# Designing a nanobody against the molybdopterin synthase sulfur carrier subunit

The target is the molybdopterin synthase sulfur carrier subunit: MKVKVLFFASCREMAGTKETSLELPGDSSSIAQLREHIVKKLPGLQPVAATVTLALNQEYLDPEQDAPLKEGDEVAFIPPISGG

The starting nanobody, numbered sequentially rather than by an antibody scheme: ELQLVESGGGLVQAGGSLTVSCAASGRTSGIVYMGWSRQAPGKERELVAGIFDGDFTVYADSVKGRFTISRDNAKNTLYLQMNSLKPEDTAMYYCAALREYYTPGGGLEIDDYWGQGTQVTVSG

Here is the predicted structure of the unmutated complex.
């Protein structure tokens, strides 16, 4: 399956691009597998990929929340926003 | 230095509506994100809504469909329209921004900025 991955702010700098199309195994892919595969495609994301906040189809995921993915889903890498 | 000042909080009855605002002043160049977080007593701060480049918006599941984030770039002001308010929405609402800039050595820096918060209290 193919998913669209978006990168903002520091994540964009780490990825070296604003967005990419990611191919995942077609029948059992989830957010956890996306975090793993994205580093293989864009190694600059290694420091954050396991822990960074993600949005699935413009909805924040809770920290460490896993979710199933489907063809054409959109996943955004949200830079960390530390409370003071 | 970039400063963020929230306003518009107050007491409202359940089912009501309220708009909170966040005015950005000072060094406003390089803002790549603005958004709202909230913290209820005894709970951790949680993300509510954010807006990125190209007017890309993201919402927490708990507010989706009830809250609308928007910004006025000419005024450097962020808004959160809150409709169908519930007692569970009671919290201190904080404005946040991320600013990118280049150092004299050519390195890219990204800093986060926070306002002092505005209290929203929803009575049932």
């Amino acid at each position: 399956m193919k998913v669209k991955v978006l990168f903002f702010a520091s994540c964009r700098e780490m990825a070296g691009t604003k967005e990419t199309s990611l191919e995942l195994p077609g029948d059992s892919s989830s957010i956890a597998q996306l975090r793993e595969h994205i580093v293989k495609k864009l190694p600059g994301l290694q420091p954050v990929a396991a822990t960074v906040t993600l949005a699935l189809n413009q909805e924040y995921l809770d920290p460490e929340q896993d979710a199933p993915l489907k063809e054409g889903d959109e996943v955004a890498f949200i830079p960390p926003i530390s409370g003071g | 230095e970039l400063q963020l000042v929230e306003s518009g909080g107050g007491l409202v009855q359940a089912g009501g509506s309220l708009t909170v605002s966040c005015a950005a002043s000072g060094r406003t160049s390089g803002i790549v994100y603005m958004g709202w977080s909230r913290q209820a007593p005894g709970k951790e701060r949680e993300l509510v809504a954010g807006i990125f480049d190209g007017d890309f918006t993201v919402y927490a599941d708990s507010v989706k469909g009830r809250f609308t984030i928007s910004r006025d770039n000419a005024k450097n002001t962020l808004y959160l329209q809150m409709n169908s308010l519930k007692p569970e929405d009671t919290a201190m609402y904080y404005c946040a921004a991320l600013r990118e800039y280049y150092t004299p050595g050519g390195g890219l820096e990204i800093d986060d900025y926070w306002g002092q918060g505005t209290q929203v209290t929803v009575s049932g």

All structures and binding outcomes here are computed predictions, not measurements.

## CDR2 and the target's strands

Round 1. In the Phe56Leu + Thr57His + Ile110Leu variant, predicted recognition of the target is poorer than in the parent, the best design so far. Binder Phe56 lies across target Leu6, Phe8, Gln58, Glu74 and Ala76, whereas leucine reaches only Phe8 and Gln58. Position 57 loses its backbone hydrogen bond to target Gln58, and position 110 leaves target Ser10. Any of these losses could contribute, and the starting design remains the parent.

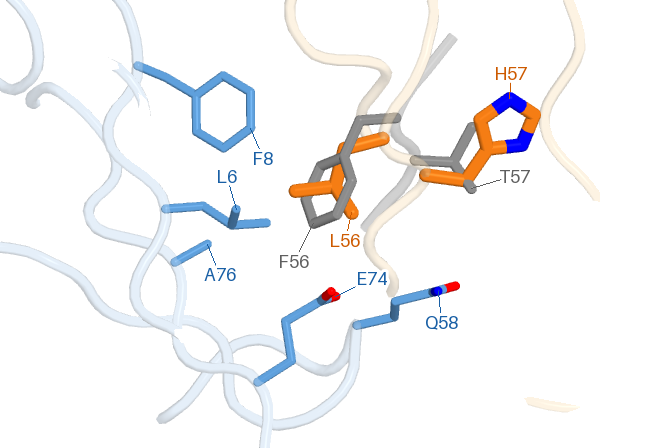
Phe56Leu + Thr57His near target Leu6, Phe8 and Gln58, with old side chains gray, new ones orange and target residues blue. Here and below, any dashes link polar atoms that lie close in one sampled model; a bond that most other predictions lack is treated as absent in the text.

Round 2. Our model estimates that Phe56Tyr + Asp112Glu boosts binding. Tyrosine preserves the ring's packing and adds a hydrogen bond to target Glu74. The longer Glu112 still bonds to the backbone of target Ser82 and now reaches its side chain too. Either addition may help, and both mutations are carried forward.

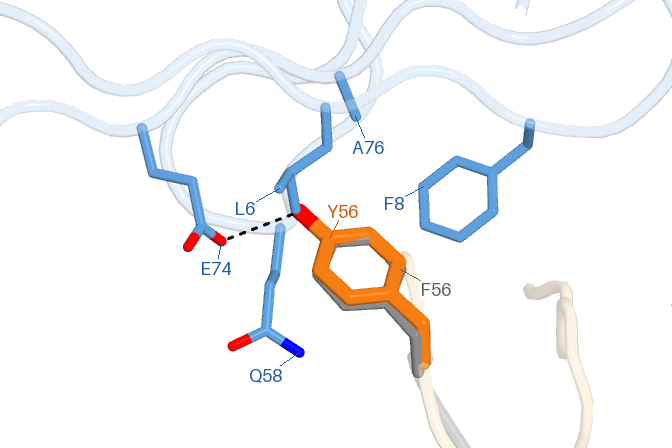
Phe56Tyr beside target Phe8, Glu74 and Ala76.

Round 3. The modelled Tyr33Phe + Val58Leu variant looks like a worse binder than the parent. Either ring at position 33 rests on target Ile81. Binder Val58 fits among target Ala55, Gln58, Glu59, Tyr60 and Ile78, but leucine keeps only Gln58 and Ile78, suggesting that its longer shape fits less well.

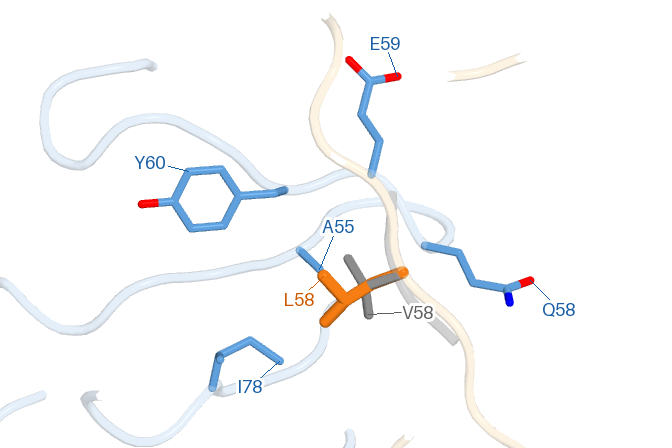
Val58Leu among target Ala55, Glu59 and Tyr60.

Round 4. Once Phe52Met + Val58Ile + Tyr59Leu is in the sequence, affinity is expected to be about unchanged, so the parent stays. Met52 gives up target Pro79. Ile58, β-branched like valine, loses target Gln58 but retains its other neighbors. Position 59 pairs with target Gln58 and Tyr60 backbone to backbone, which leucine also does.

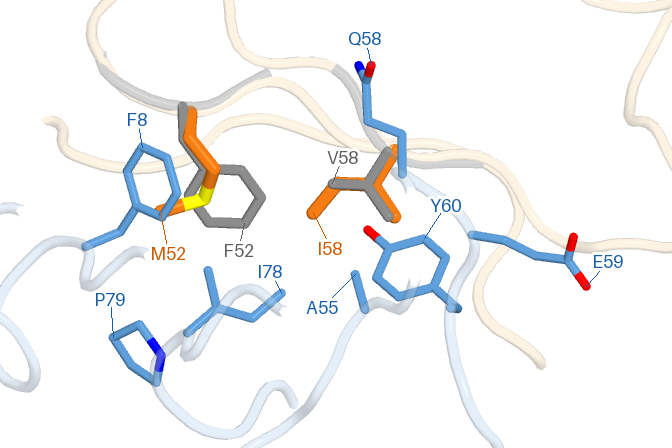
Phe52Met + Val58Ile near target Phe8, Glu59 and Ile78.

Round 5. Assessed for binding, the Tyr33Phe + Val58Met variant is predicted to hold the target less strongly than the parent. Phe33 again keeps target Ile81, while the flexible Met58 misses target Ala55 and Glu59. Position 58 is a plausible cause, although this round and round 3 both also remove the Tyr33 hydroxyl.

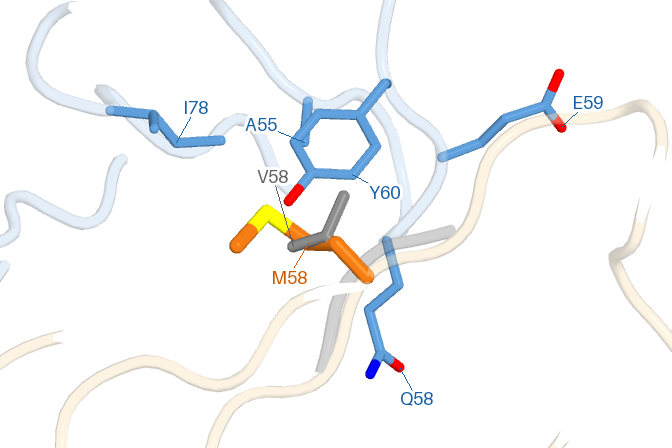
Val58Met among target Ala55, Glu59 and Ile78.

Round 6. In the Val58Ile + Glu100Ile variant, computed recognition is poorer than in the parent. This time Ile58 meets only target Gln58 and Ile78, so its fit seems to depend on context. Ile100 still touches target Ala9, but a hydrocarbon cannot replace glutamate's hydrogen bond to the backbone of target Ser10.

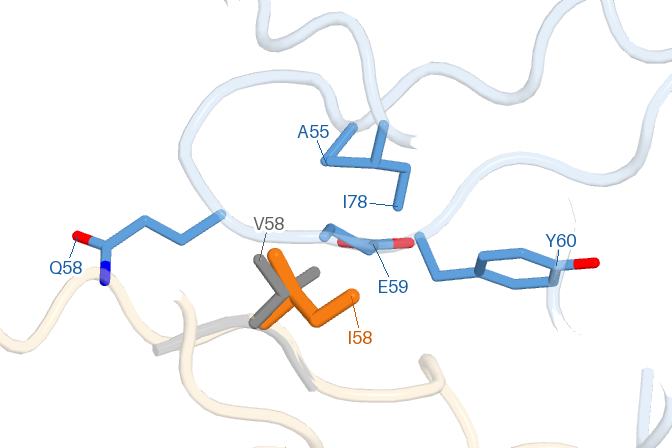
Val58Ile near target Gln58, Glu59 and Ile78.

## The outer loops and the CDR2 aromatics

Round 7. The model estimates that Ser29Phe + Thr103Leu + Glu109Ser strengthens binding, and this variant becomes the parent. None of these positions touches the target steadily, before or after. Elsewhere, binder Ile110 replaces Val32 and Glu100 against target Ala9, and Glu100 loses its bond to target Ser10. The contacts do not explain the gain.

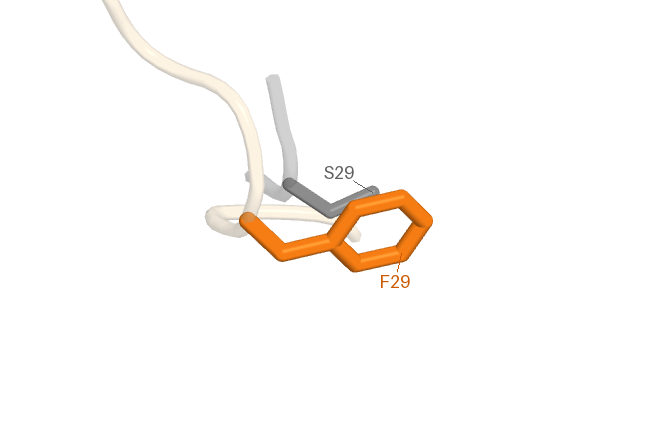
Ser29Phe, with no target residue near enough to draw.

Round 8. In the prediction, Tyr56Phe + Tyr59Trp looks like a far worse binder than the parent. Without its hydroxyl, residue 56 neither bonds to nor touches target Glu74. Trp59 maintains the backbone pairing and leans on target Gln58, while binder Lys64 loses its bond to the backbone of target Asn57. The missing hydroxyl, the bulky indole or both could be responsible.

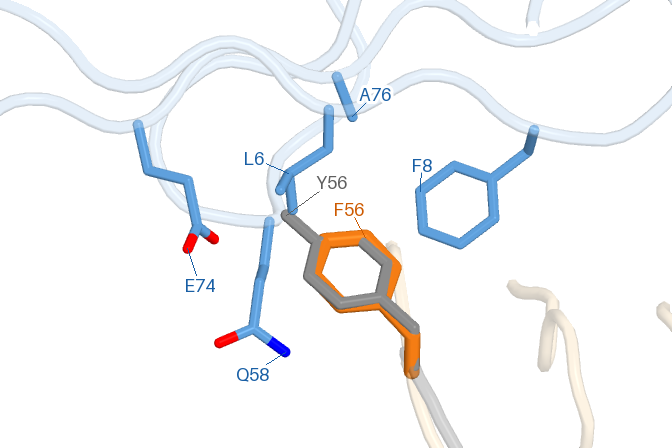
Tyr56Phe beside target Phe8, Gln58 and Glu74.

Round 9. With Phe52Ile + Asp55Glu in place, predicted affinity is about the same, and neither mutation is kept. Ile52 holds target Phe8 and Ile78 but lets go of Pro79. Where Asp55 has no steady partner, the longer Glu55 reaches target Phe8 and forms a salt bridge with target Arg12. Binder Asp53 loses its own bridge to that arginine, so the charge pairing merely changes hands.

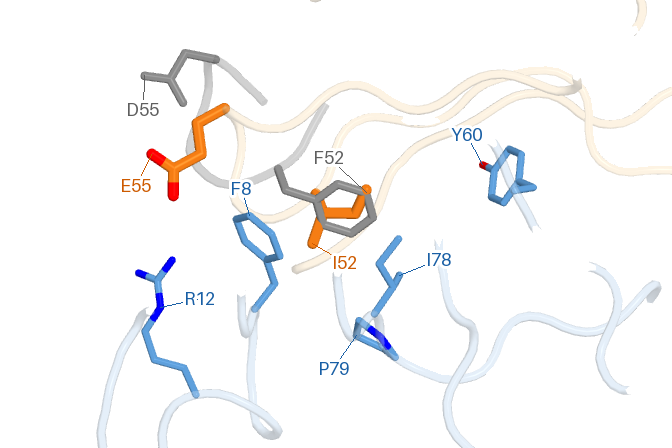
Phe52Ile + Asp55Glu near target Phe8, Arg12 and Pro79.

Round 10. The Tyr59Gln + Leu108Val variant is computed to bind about as strongly as the parent, which is retained. Gln59 preserves the backbone pairing, and Val108, like leucine, touches target Glu13. An aromatic ring at position 59 appears dispensable.

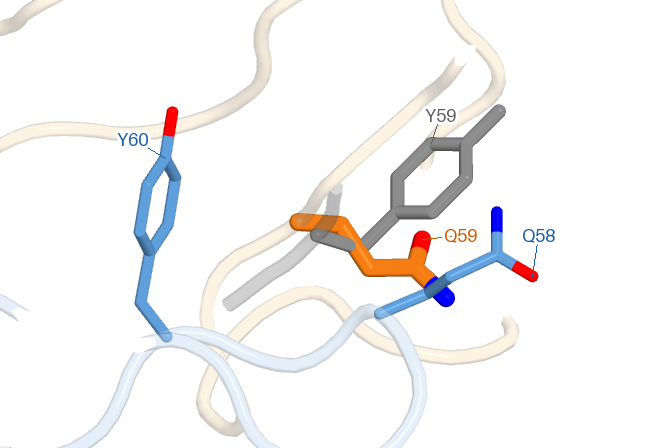
Tyr59Gln alongside target Gln58 and Tyr60.

Round 11. In the Tyr56Phe + Leu103Thr + Ser109Glu variant, modelled recognition is poorer than in the parent. Phe56 again loses target Glu74. The restored Thr103 and Glu109 make no steady contact, though binder Ile110 leaves target Ala9. Together with rounds 2 and 8, this points toward tyrosine at 56 without isolating its effect.

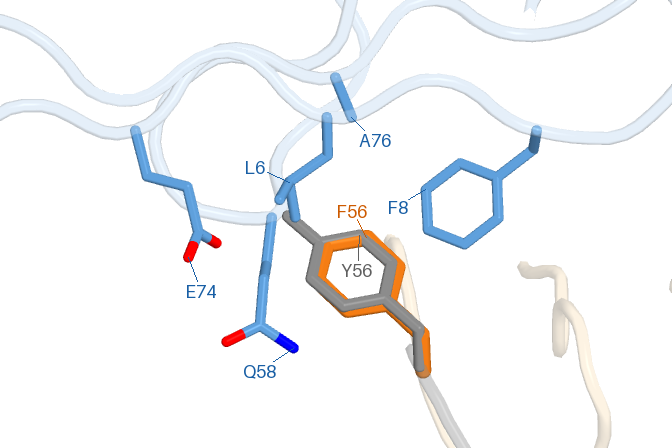
Tyr56Phe near target Leu6, Glu74 and Ala76.

Round 12. Our model estimates that Tyr33Phe + Val58Leu + Glu112Val greatly diminishes binding. Phe33 stays on target Ile81, and Leu58 trades target Glu59 for Ile78. Val112 only grazes target Ser82, with none of glutamate's hydrogen bonds. The drop exceeds that of round 3, which suggests that this polar attachment matters, although the parents differ.

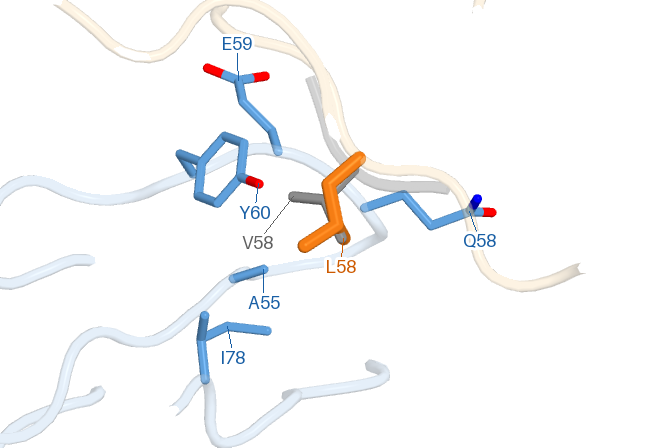
Val58Leu near target Glu59, Tyr60 and Ile78.

## Around target Phe8, Arg12 and Tyr60

Round 13. The modelled Phe52Val + Asp55Glu variant looks like a better binder than the parent and replaces it. Val52 keeps target Phe8 and Ile78 while releasing Pro79, and Glu55 again touches Phe8 and takes over the bridge to target Arg12. Binder Tyr33 and the Gly50 backbone gain hydrogen bonds to target Tyr60. Tyr56 loses target Glu74, so that bond is apparently not essential.

This variant differs from that of round 9 only at position 52, so valine is favored over isoleucine there. Their contacts are much alike and do not reveal why.

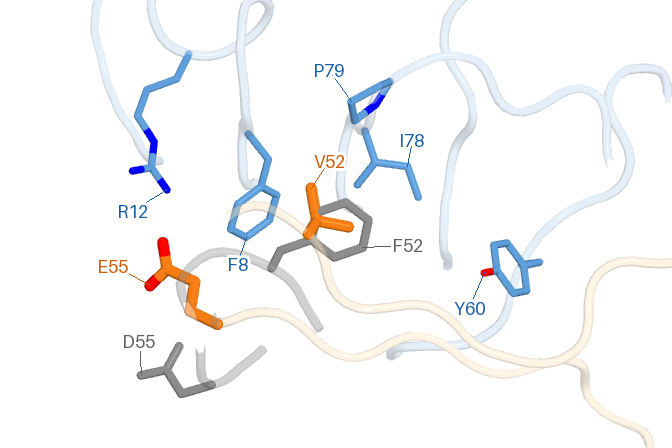
Phe52Val + Asp55Glu near target Phe8, Arg12 and Tyr60.

Round 14. Once Tyr33Arg + Gly107Ser is introduced, expected affinity is roughly unchanged, and the parent stands. Arg33 gives up the bond to target Tyr60 but bonds to target Thr53 and the Pro79 backbone, perhaps an even exchange. Position 107 has no steady contact either way, and the bridge to target Arg12 returns to binder Asp53.

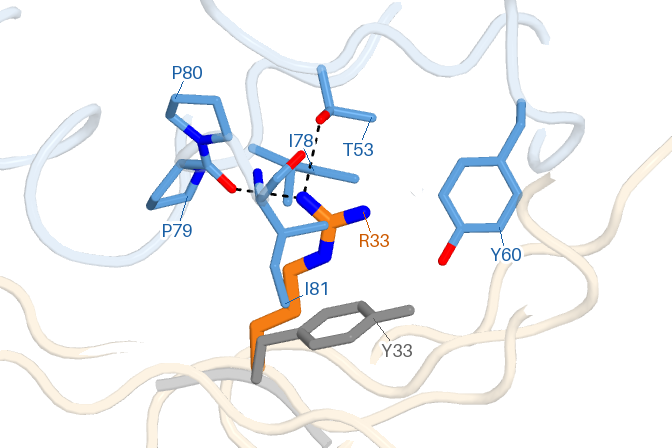
Tyr33Arg among target Thr53, Tyr60 and Pro79.

## CDR3 and the base of CDR2

Round 15. Assessed against the target, Glu100Lys + Leu108Tyr is predicted to bind less strongly than the parent. In this parent, Glu100 bonds to the backbone and side chain of target Ser10. Lysine instead forms a salt bridge with target Glu13, which the larger Tyr108 also touches. The new charge pair seems not to repay the lost hydrogen bonds, though the ring may carry its own cost.

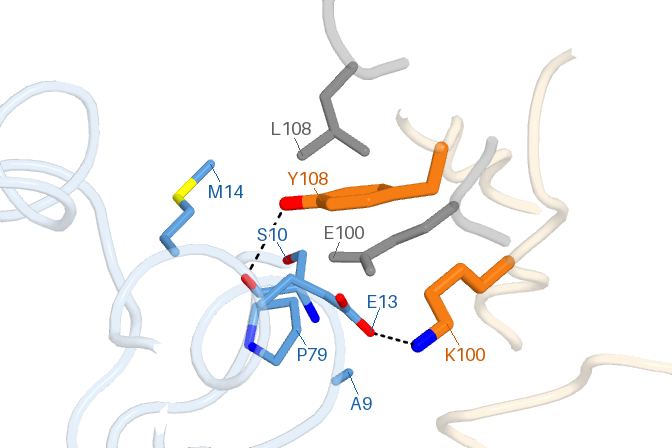
Glu100Lys + Leu108Tyr beside target Ser10 and Glu13.

Round 16. In the Gly50Phe + Val52Thr + Tyr59Ile variant, predicted recognition is far poorer than in the parent. Phe50 meets target Ile78, which the more polar Thr52 no longer touches, and binder positions 33 and 50 both lose their bonds to target Tyr60. Ile59 keeps the backbone pairing. A ring in place of glycine may crowd this region.

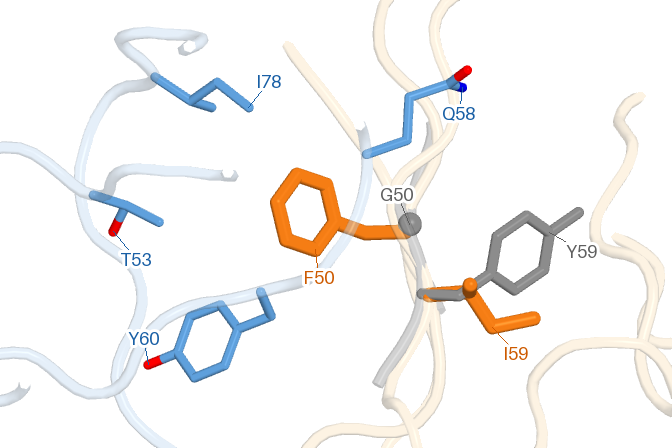
Gly50Phe + Tyr59Ile near target Gln58, Tyr60 and Ile78.

Round 17. The model estimates that Val58Leu + Glu100Asn sharply weakens binding. Leu58 once more exchanges target Glu59 for Ile78. Asn100, shorter than glutamate and uncharged, loses target Ser10 altogether, suggesting that polarity alone is insufficient here.

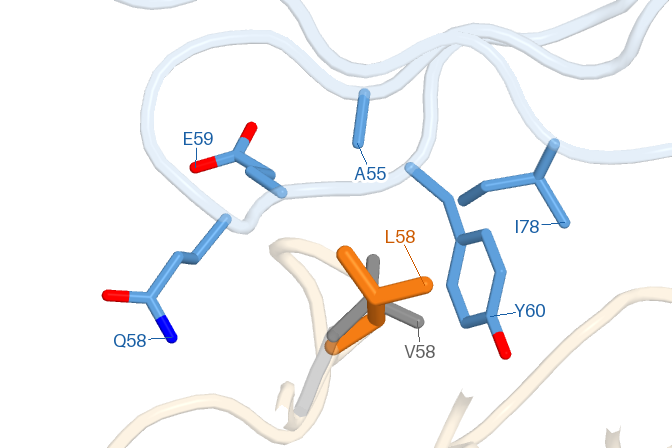
Val58Leu beside target Gln58, Glu59 and Tyr60.

Round 18. As computed, Tyr59Asn + Glu100Ile looks like a much worse binder than the parent. Ile100 rests against target Ala9 and Ser10 without hydrogen bonding. Asn59 retains the backbone pairing, so position 100 is the more visible suspect, but asparagine's low strand propensity could also contribute.

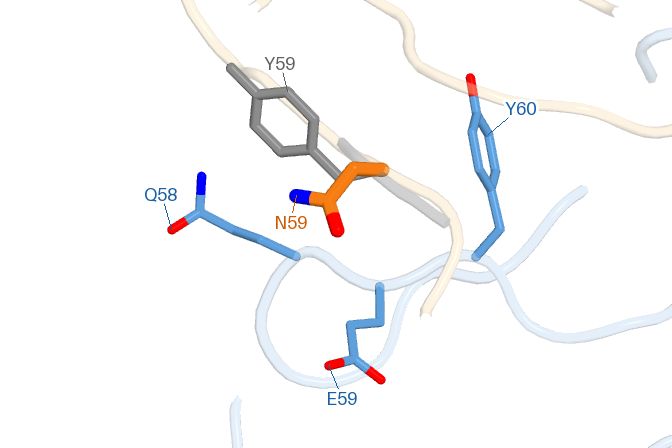
Tyr59Asn alongside target Gln58, Glu59 and Tyr60.

Round 19. Once Gly50Ile + Leu98Val + Tyr102His is in the sequence, predicted affinity is far lower. The shorter Val98 keeps target Ile81 but loses Pro79, while His102 preserves a hydrogen bond to target Glu13. Like Phe50, Ile50 touches target Ile78, and the bonds from positions 33 and 50 to target Tyr60 disappear. The repetition suggests there is little room for a bulky side chain.

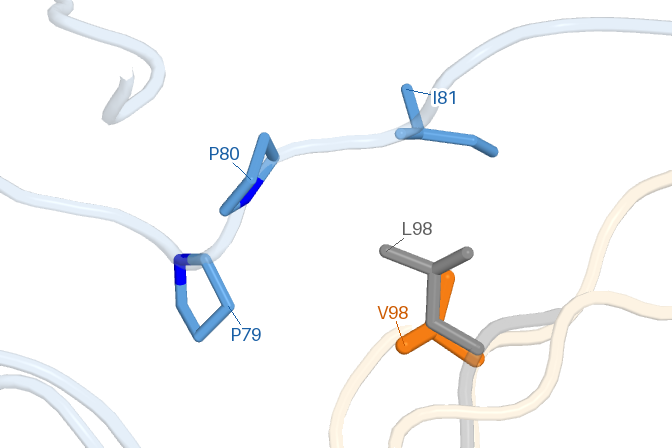
Leu98Val near target Pro79, Pro80 and Ile81.

## The interface as a whole

The best design comes from round 13 and is predicted to bind far better than the start. It carries Ser29Phe + Phe52Val + Asp55Glu + Phe56Tyr + Thr103Leu + Glu109Ser + Asp112Glu.

Its sequence: ELQLVESGGGLVQAGGSLTVSCAASGRTFGIVYMGWSRQAPGKERELVAGIVDGEYTVYADSVKGRFTISRDNAKNTLYLQMNSLKPEDTAMYYCAALREYYLPGGGLSIDEYWGQGTQVTVSG

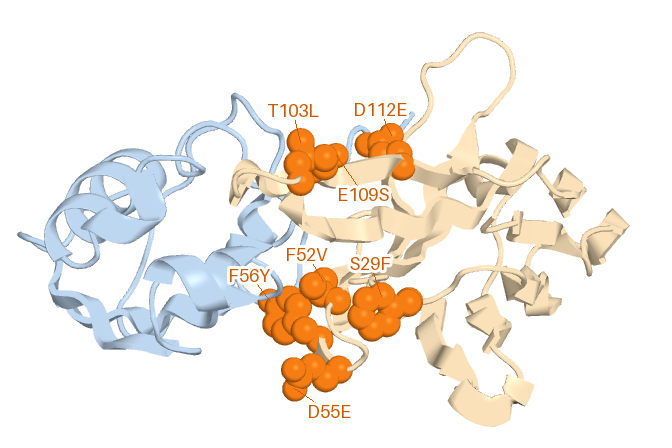
The final complex, with the target pale blue, the binder pale orange and side chains that differ from the start as orange spheres.

The predictions favor a binder whose CDR2 pairs its backbone with target Gln58 and Tyr60 and covers the hydrophobic surface around target Phe8 and Ile78. They prefer tyrosine at binder position 56, compact valines at 52 and 58, glycine at 50, and an acid at 53 or 55 to meet target Arg12. Position 59 works mainly through its backbone and tolerates leucine or glutamine, although tryptophan, isoleucine and asparagine appear only in variants predicted to be much weaker. In CDR3, glutamates at 100 and 112 offer the reach and hydrogen-bond acceptors that suit target Ser10 and Ser82.

Because the mutations come in groups, most of these preferences are inferences. With that caution, the predictions argue against bulk at 50, leucine or methionine at 58, loss of the tyrosine at 56, and nonpolar replacements for either CDR3 glutamate, as well as lysine or asparagine at 100.